Mutating a minibinder against a Lactobacillus sugar transporter subunit

The target was PTS sugar transporter subunit IIA from Lactobacillus.

Target sequence: MFNIIIATHGHLAGEFLRVLQSFFGQTKKVKTVELGDQGIDQFSKKVENVVEPLVDEPVIIFCDIAGGTPFNEFAKKSTAWENESYLFGGVSLPVLVETLNLRMQNKPLKDVVDKIEKMVPLTRFELKNVKGDDDE

Starting minibinder sequence: MSELEKKLKETRKKYIPQLERALKELKENPEYGSQEDIEELQEHIDALKAGGGESLVKWLAIYTFN

All structures and binding outcomes here were predicted by computation rather than measured.

The first variant carried Tyr32Lys, in a binder loop where the tyrosine's backbone hydrogen-bonded to that of target Met1. Predicted affinity was about unaltered, and the starting design remained the current lead. The lysine only grazed target Met1 and Asn106, and some neighboring contacts disappeared, but binder Asp37 gained a hydrogen bond to the Met1 backbone, which may have offset the losses.

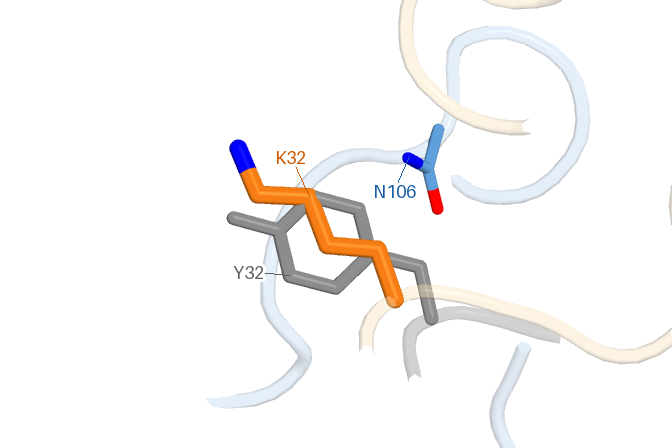
Tyr32Lys beside target Asn106, with the old side chain in gray, the new one in orange and the target in blue. Dashes in these pictures mark polar contacts in a single prediction; a bond that most other predictions lack is treated as absent in the text.

Gln18Ile changed a residue in the binder's first helix that lightly brushed target Gln105. With isoleucine swapped in, the design ended up a far weaker predicted binder. It could not be placed on the target with confidence, and the glutamine's slight contact did not explain so large an effect.

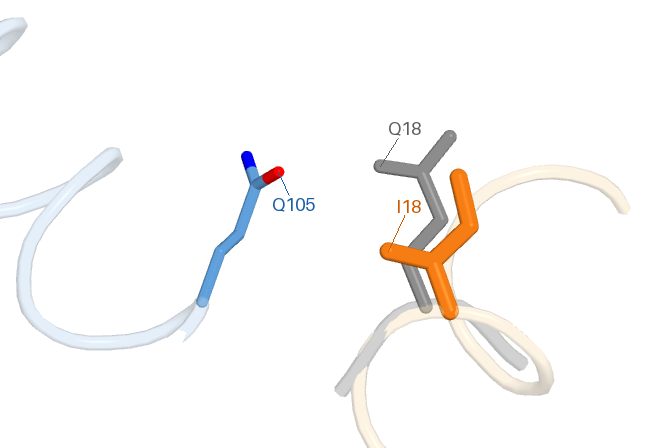
Gln18Ile near target Gln105, with the variant laid onto the earlier design's pose.

The next variant combined Tyr32Lys, Gly52Lys and Ser55Lys. Binder Tyr32 had its backbone bond to target Met1, Gly52 sat in a loop without a lasting target contact, and Ser55, in the third helix, rested against target Phe23. Bearing these mutations, the binder was predicted to bind more strongly, and it became the current lead.

Lys55 kept the Phe23 contact while also lying against target Ser22 and hydrogen-bonding to it. Lys52 found no steady partner, Lys32 grazed Met1, and binder Asp37 again bonded to the Met1 backbone. Lysine's long hydrocarbon stem and polar tip plausibly suited the adjoining phenylalanine and serine, although Ser55Lys was never tested alone.

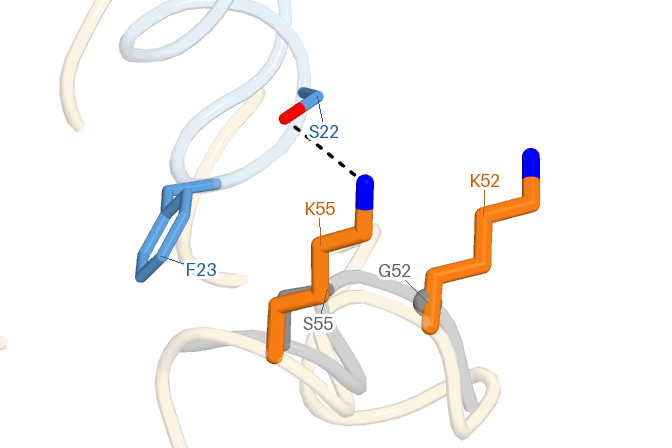
Ser55Lys and Gly52Lys, shown with target Ser22 and Phe23.

Leu26Trp enlarged a first-helix residue that lay against target Met1 and Asn106. By the model's reckoning, this variant was a weaker binder than the current lead. Tryptophan kept both contacts and added a hydrogen bond to Asn106, but binder Asp37 lost its bond to the Met1 backbone. The rigid, bulky ring may have disturbed the fit around the start of the target chain.

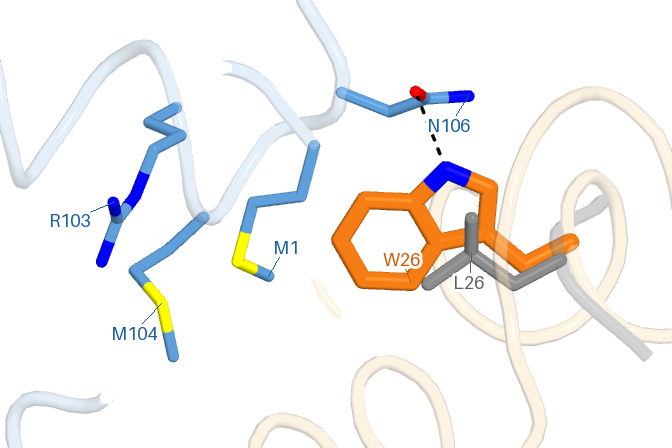
Leu26Trp among target Met1, Arg103, Met104 and Asn106.

Tyr15Ile, Leu26Asn and Gly33Val came together. Tyr15, in the binder's first helix, hydrogen-bonded to target Asn101 and leaned on both Asn101 and Gln105. Binder Leu26 touched target Met1 and Asn106, while the loop residue Gly33 skimmed Met1. Predicted affinity was severely compromised.

Ile15 scarcely reached the tyrosine's partners, Asn26 traded packing for a hydrogen bond to Asn106, and Val33 made no stable contact. Binder Asp37 and Glu40 lost their bonds to the target backbone, although Ala22 and Trp59 gained contacts. Poorer packing along the first helix was a likely cause, but the three effects could not be separated.

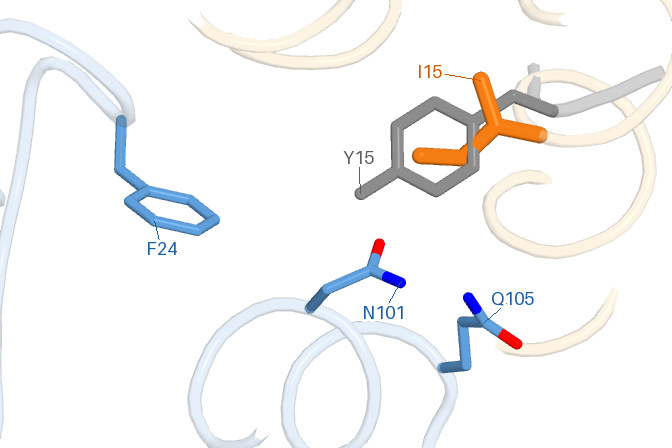
Tyr15Ile with target Phe24, Asn101 and Gln105.

Tyr15Gln and Leu26Ile again replaced the tyrosine facing target Asn101 and Gln105 and the leucine facing target Met1 and Asn106. With this pair swapped in, the binder came out far weaker in the prediction. Gln15 preserved the hydrogen bond to Asn101 but not the packing, Ile26 retained only Asn106, and binder Lys55 lost its bond to target Ser22. This suggested that a hydrogen bond alone could not stand in for the aromatic ring, though Leu26Ile may have shared the blame.

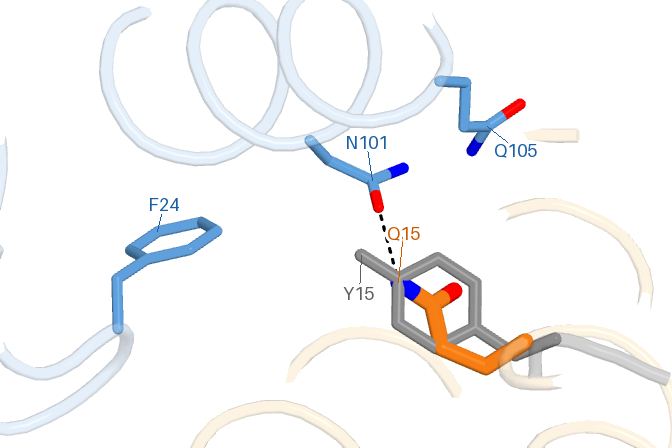
Tyr15Gln with target Phe24, Asn101 and Gln105.

Another variant paired Glu43Leu with Leu56Ala. Glu43, in the binder's second helix, just reached target Gln26, and Leu56, in the third, nestled against target Phe23 and Phe24. Carrying both mutations, the binder was expected to bind far less strongly.

The contacts offered little explanation: Leu43 still brushed Gln26, Ala56 still met both rings, and binder Trp59 added target Pro94. Alanine may have buried much less of the hydrophobic patch than leucine did, but a cost from replacing the glutamate could not be excluded.

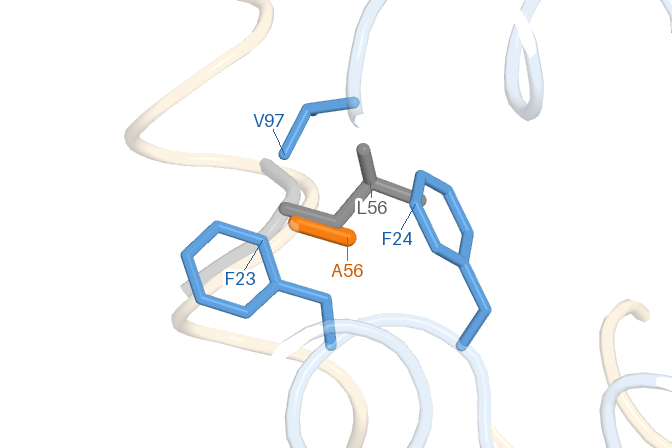
Leu56Ala with target Phe23, Phe24 and Val97.

Glu40Lys was tried with Leu56Ile. Glu40, in the binder's second helix, hydrogen-bonded to the backbone of target Lys28, lay against Lys28 and Met104, and formed a salt bridge with Arg103. Binder Leu56 sat on the two target phenylalanines. The model rated this variant a far weaker binder than the current lead.

No reliable bound arrangement emerged. A positive charge near target Lys28 and Arg103 would probably be repelled, and isoleucine, which branches close to the backbone, may also have fitted the phenylalanines poorly.

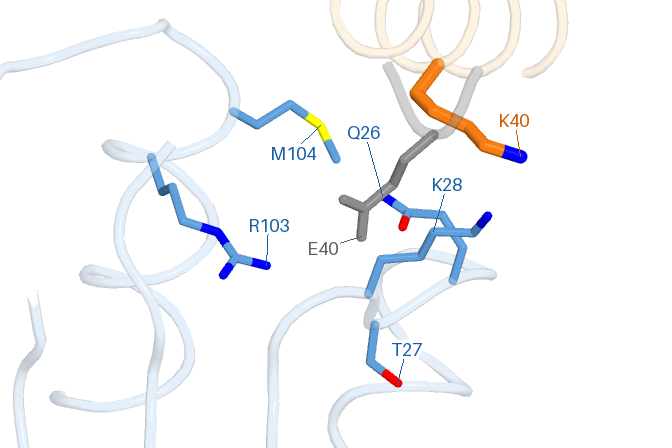
Glu40Lys with target Gln26, Thr27, Lys28, Arg103 and Met104.

Glu36Arg, Asp37Lys and Thr64Val followed. In the binder's second helix, Glu36 rested on target Lys28, while Asp37 touched target Met1, bonded to its backbone and formed a salt bridge with Lys29. Thr64, in the third helix, skimmed target Glu98 and Asn101. Computed affinity fell sharply.

Arg36 had no steady partner, and Val64 only grazed Glu98. Lys37 stayed against Met1 and bonded to target Asn106, but the salt bridge and backbone bond were gone. Binder Leu19 and Glu40 also lost interactions. The likeliest reading was that two charge reversals were unfavorable opposite the target's adjacent lysines.

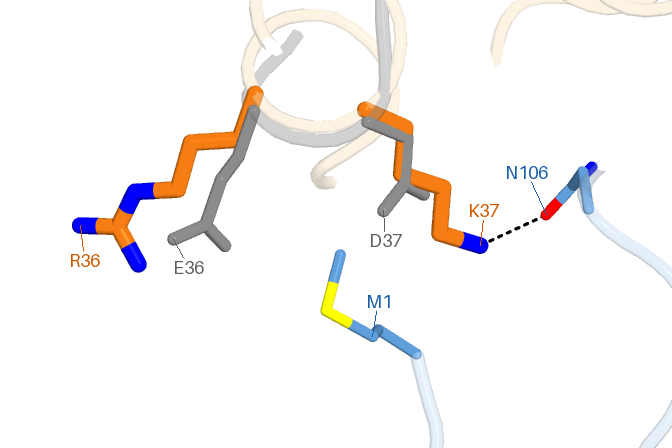
Asp37Lys and Glu36Arg with target Met1 and Asn106, the old binder laid onto the new pose.

Glu36Val and Leu41Phe both altered the second helix, where Glu36 met target Lys28 and Leu41 met target Met104. Swapping them in left a weaker predicted binder. Valine hardly reached Lys28, whereas phenylalanine spread across target Met1, Met104 and Asn106. The ring may have crowded the site, or valine may have cost both charge attraction and helix stability.

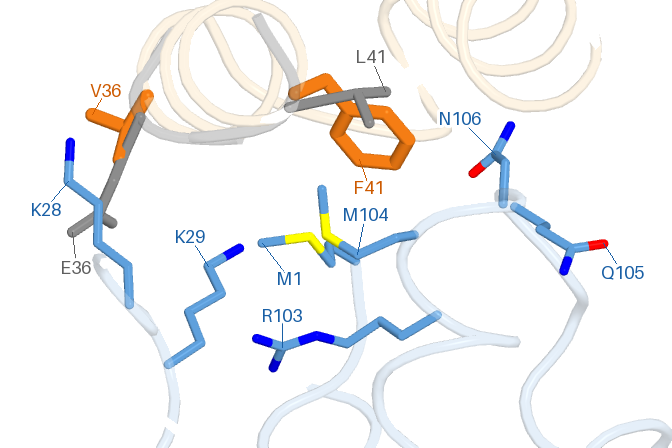
Leu41Phe and Glu36Val with target residues including Met1, Lys28, Met104 and Asn106.

Glu40Tyr, on its own, replaced the glutamate that engaged target Lys28, Arg103 and Met104. Bearing this mutation, the binder was predicted to bind more strongly, and it became the current lead, with the three earlier lysines retained.

Tyrosine lay across target Met1, Thr27, Lys28 and Met104 and hydrogen-bonded to the backbones of Gln26 and Lys28. The Arg103 salt bridge disappeared, as did the packing of binder Glu36 against Lys28 and binder His44 against target Phe24. A broad ring with a polar tip apparently served this target loop better than a negative charge.

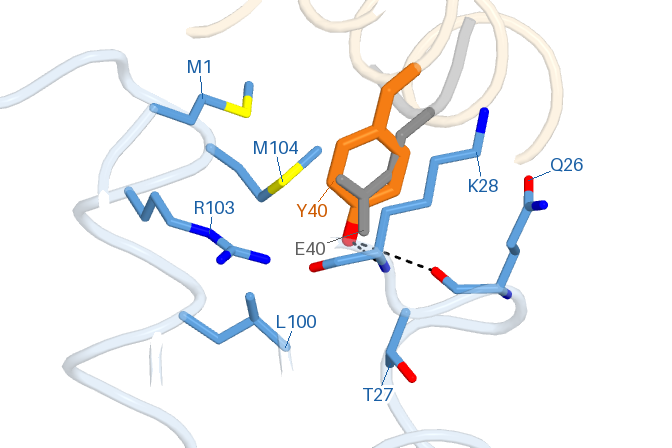
Glu40Tyr with target residues including Met1, Gln26, Thr27, Lys28 and Met104.

Leu26Met and His44Gln were then introduced together. In the current lead, Leu26 lay against target Asn106, and His44, in the second helix, against target Met104. By the model's reckoning, the variant was a stronger binder, and it took over as the current lead.

Met26 reached both target Met1 and Asn106. Gln44 kept the Met104 contact and hydrogen-bonded to the backbones of target Phe24 and Gln26. Binder Tyr40 gained packing against Gln26 but gave up Met104 and its bond to target Lys28. Methionine's flexibility and glutamine's amide could each have helped, and neither was tested separately.

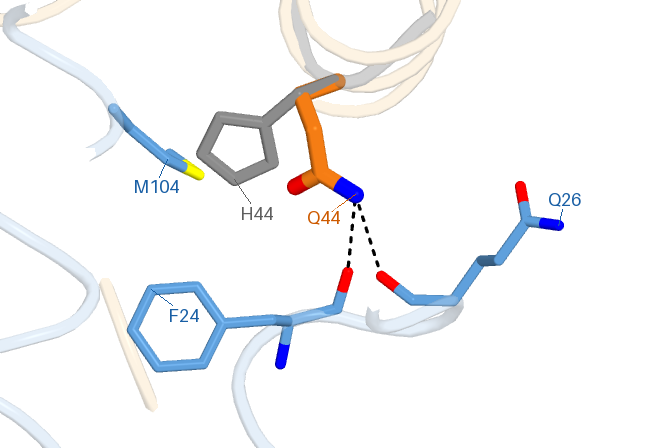
His44Gln with target Phe24, Gln26 and Met104.

Tyr40Asn and Gln44Leu changed the two residues bonded to the target backbone at Phe24 and Gln26; the tyrosine also covered target Met1 and Gln26 through Lys28, and the glutamine touched Met104. Predicted affinity was heavily compromised. Asn40 made only glancing contacts, and Leu44 rested against Phe24 and Met104 without hydrogen bonds. Asparagine was probably too short and leucine lacked a polar group, together loosening the hold on the loop.

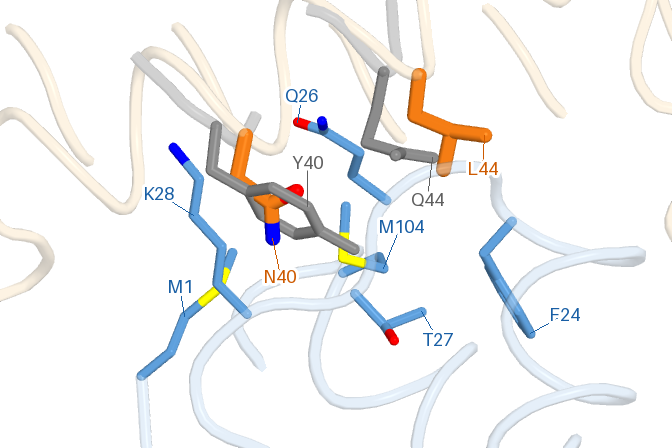
Tyr40Asn and Gln44Leu with target Met1, Phe24, Gln26, Thr27, Lys28 and Met104.

The next combination was Lys32Gln, Asp37Ser and Leu41Phe. Binder Lys32 brushed target Asn106, Asp37 held target Met1 and Lys29, and Leu41 sat against target Met104. With these swapped in, the design ended up a much weaker binder in the model.

Gln32 bonded to Asn106 and Phe41 added Met1, but Ser37 kept neither the salt bridge nor the backbone bond. Binder Tyr15 and Met26 also lost some packing. Both the missing aspartate and the added phenylalanine had appeared in earlier setbacks, so either could have contributed.

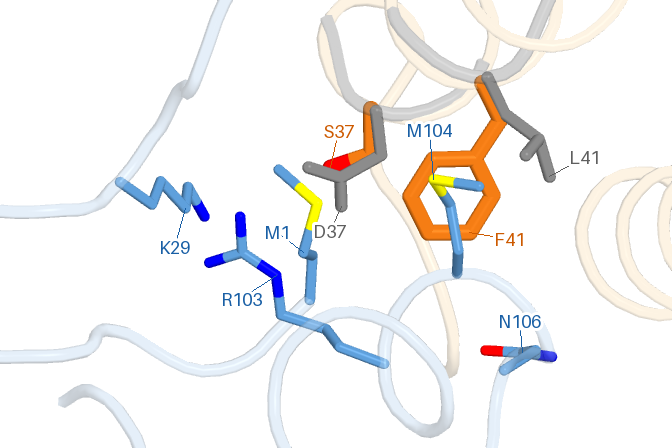
Leu41Phe and Asp37Ser with target Met1, Lys29, Arg103, Met104 and Asn106.

Tyr15Thr, Leu19Gln and Trp59Asn spanned two binder helices. In the first, Tyr15 engaged target Asn101 and Gln105, and Leu19 touched target Met104 and Gln105. In the third, Trp59 covered target Phe23, Val97 and Glu98. With all three mutations, the binder was predicted to bind far less strongly. The model could not settle on a trustworthy complex, presumably because the polar replacements removed too much packing surface at once.

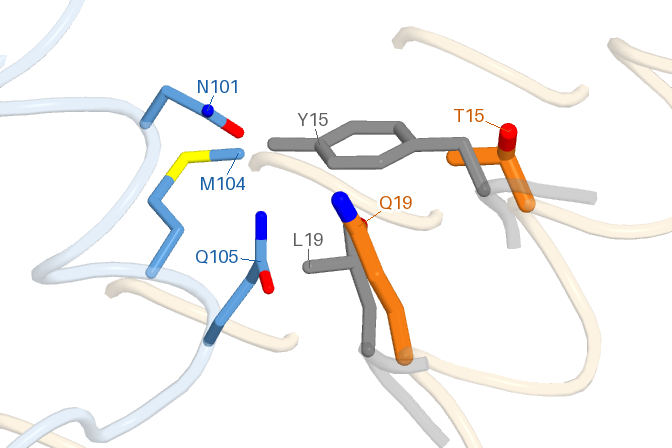
Tyr15Thr and Leu19Gln with target Asn101, Met104 and Gln105, the variant laid onto the earlier design's pose.

Arg21Lys altered a first-helix residue that had no persistent contact with the target. The model judged this variant about as good a binder as the current lead, which was kept. Lysine likewise stayed clear of the target, and exchanging one positive side chain for another there probably changed little.

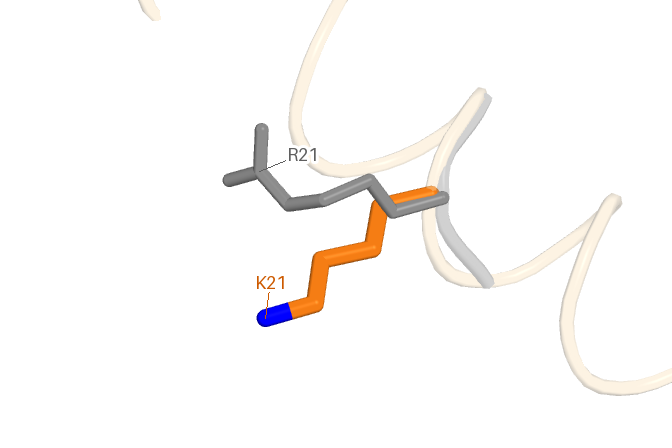
Arg21Lys, with no target residue close enough to be drawn.

Tyr15Leu replaced only the tyrosine that bonded to target Asn101 and lay against Asn101 and Gln105. Predicted affinity dropped steeply. Leu15 merely grazed Asn101, and a new contact between that residue and binder Leu60 did not compensate. As with the isoleucine, glutamine and threonine variants, the result suggested that this site favored tyrosine's combination of reach, flat surface and hydroxyl group.

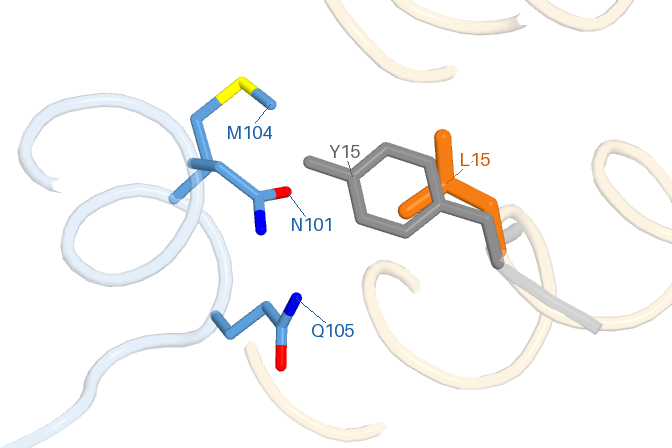
Tyr15Leu with target Asn101, Met104 and Gln105.

The best design overall carried Leu26Met, Tyr32Lys, Glu40Tyr, His44Gln, Gly52Lys and Ser55Lys. It was predicted to bind far better than the starting design, with a confidently modelled interface.

Final sequence: MSELEKKLKETRKKYIPQLERALKEMKENPEKGSQEDIEYLQEQIDALKAGKGEKLVKWLAIYTFN

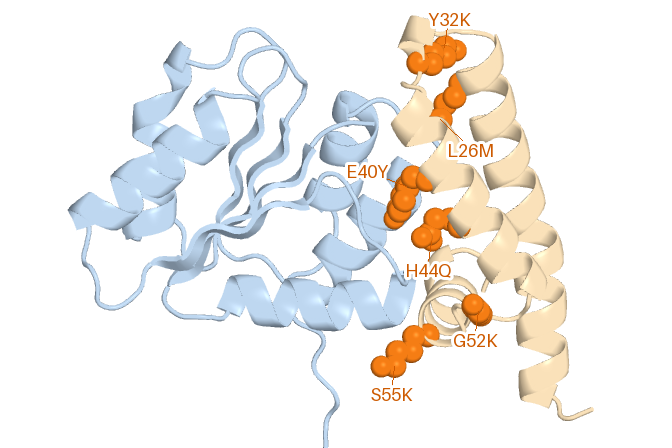
The whole final complex, with the target in pale blue, the binder in pale orange and the side chains that differ from the start as orange spheres.

Against the target helix running from Val97 to Gln105, the predictions favored aromatic and hydrophobic packing from binder Tyr15, Leu19, Ala22, Leu41 and Trp59. The evidence was clearest for Tyr15, which also bonded to target Asn101. At target Phe23 and Phe24, the preferred designs offered Leu56 and Trp59, with Lys55 reaching on to target Ser22.

Along the target loop from Gln26 to Lys29 and nearby Met1, the predictions favored side chains able to hydrogen-bond to backbone: tyrosine at binder position 40, glutamine at 44 and aspartate at 37, which also paired with target Lys29. A flexible methionine at binder position 26 spanned target Met1 and Asn106. Of the improvements, only Glu40Tyr was isolated as a single mutation.

The predictions argued directly against leucine at binder position 15, tryptophan at 26 and, for unclear reasons, isoleucine at 18. Combined mutations also cautioned against positive charges at 36, 37 and 40, phenylalanine at 41, and smaller side chains at 40, 56 and 59. Overall, they favored a binder that combined close packing with well-placed hydrogen bonds and kept an acidic residue opposite the target's lysines.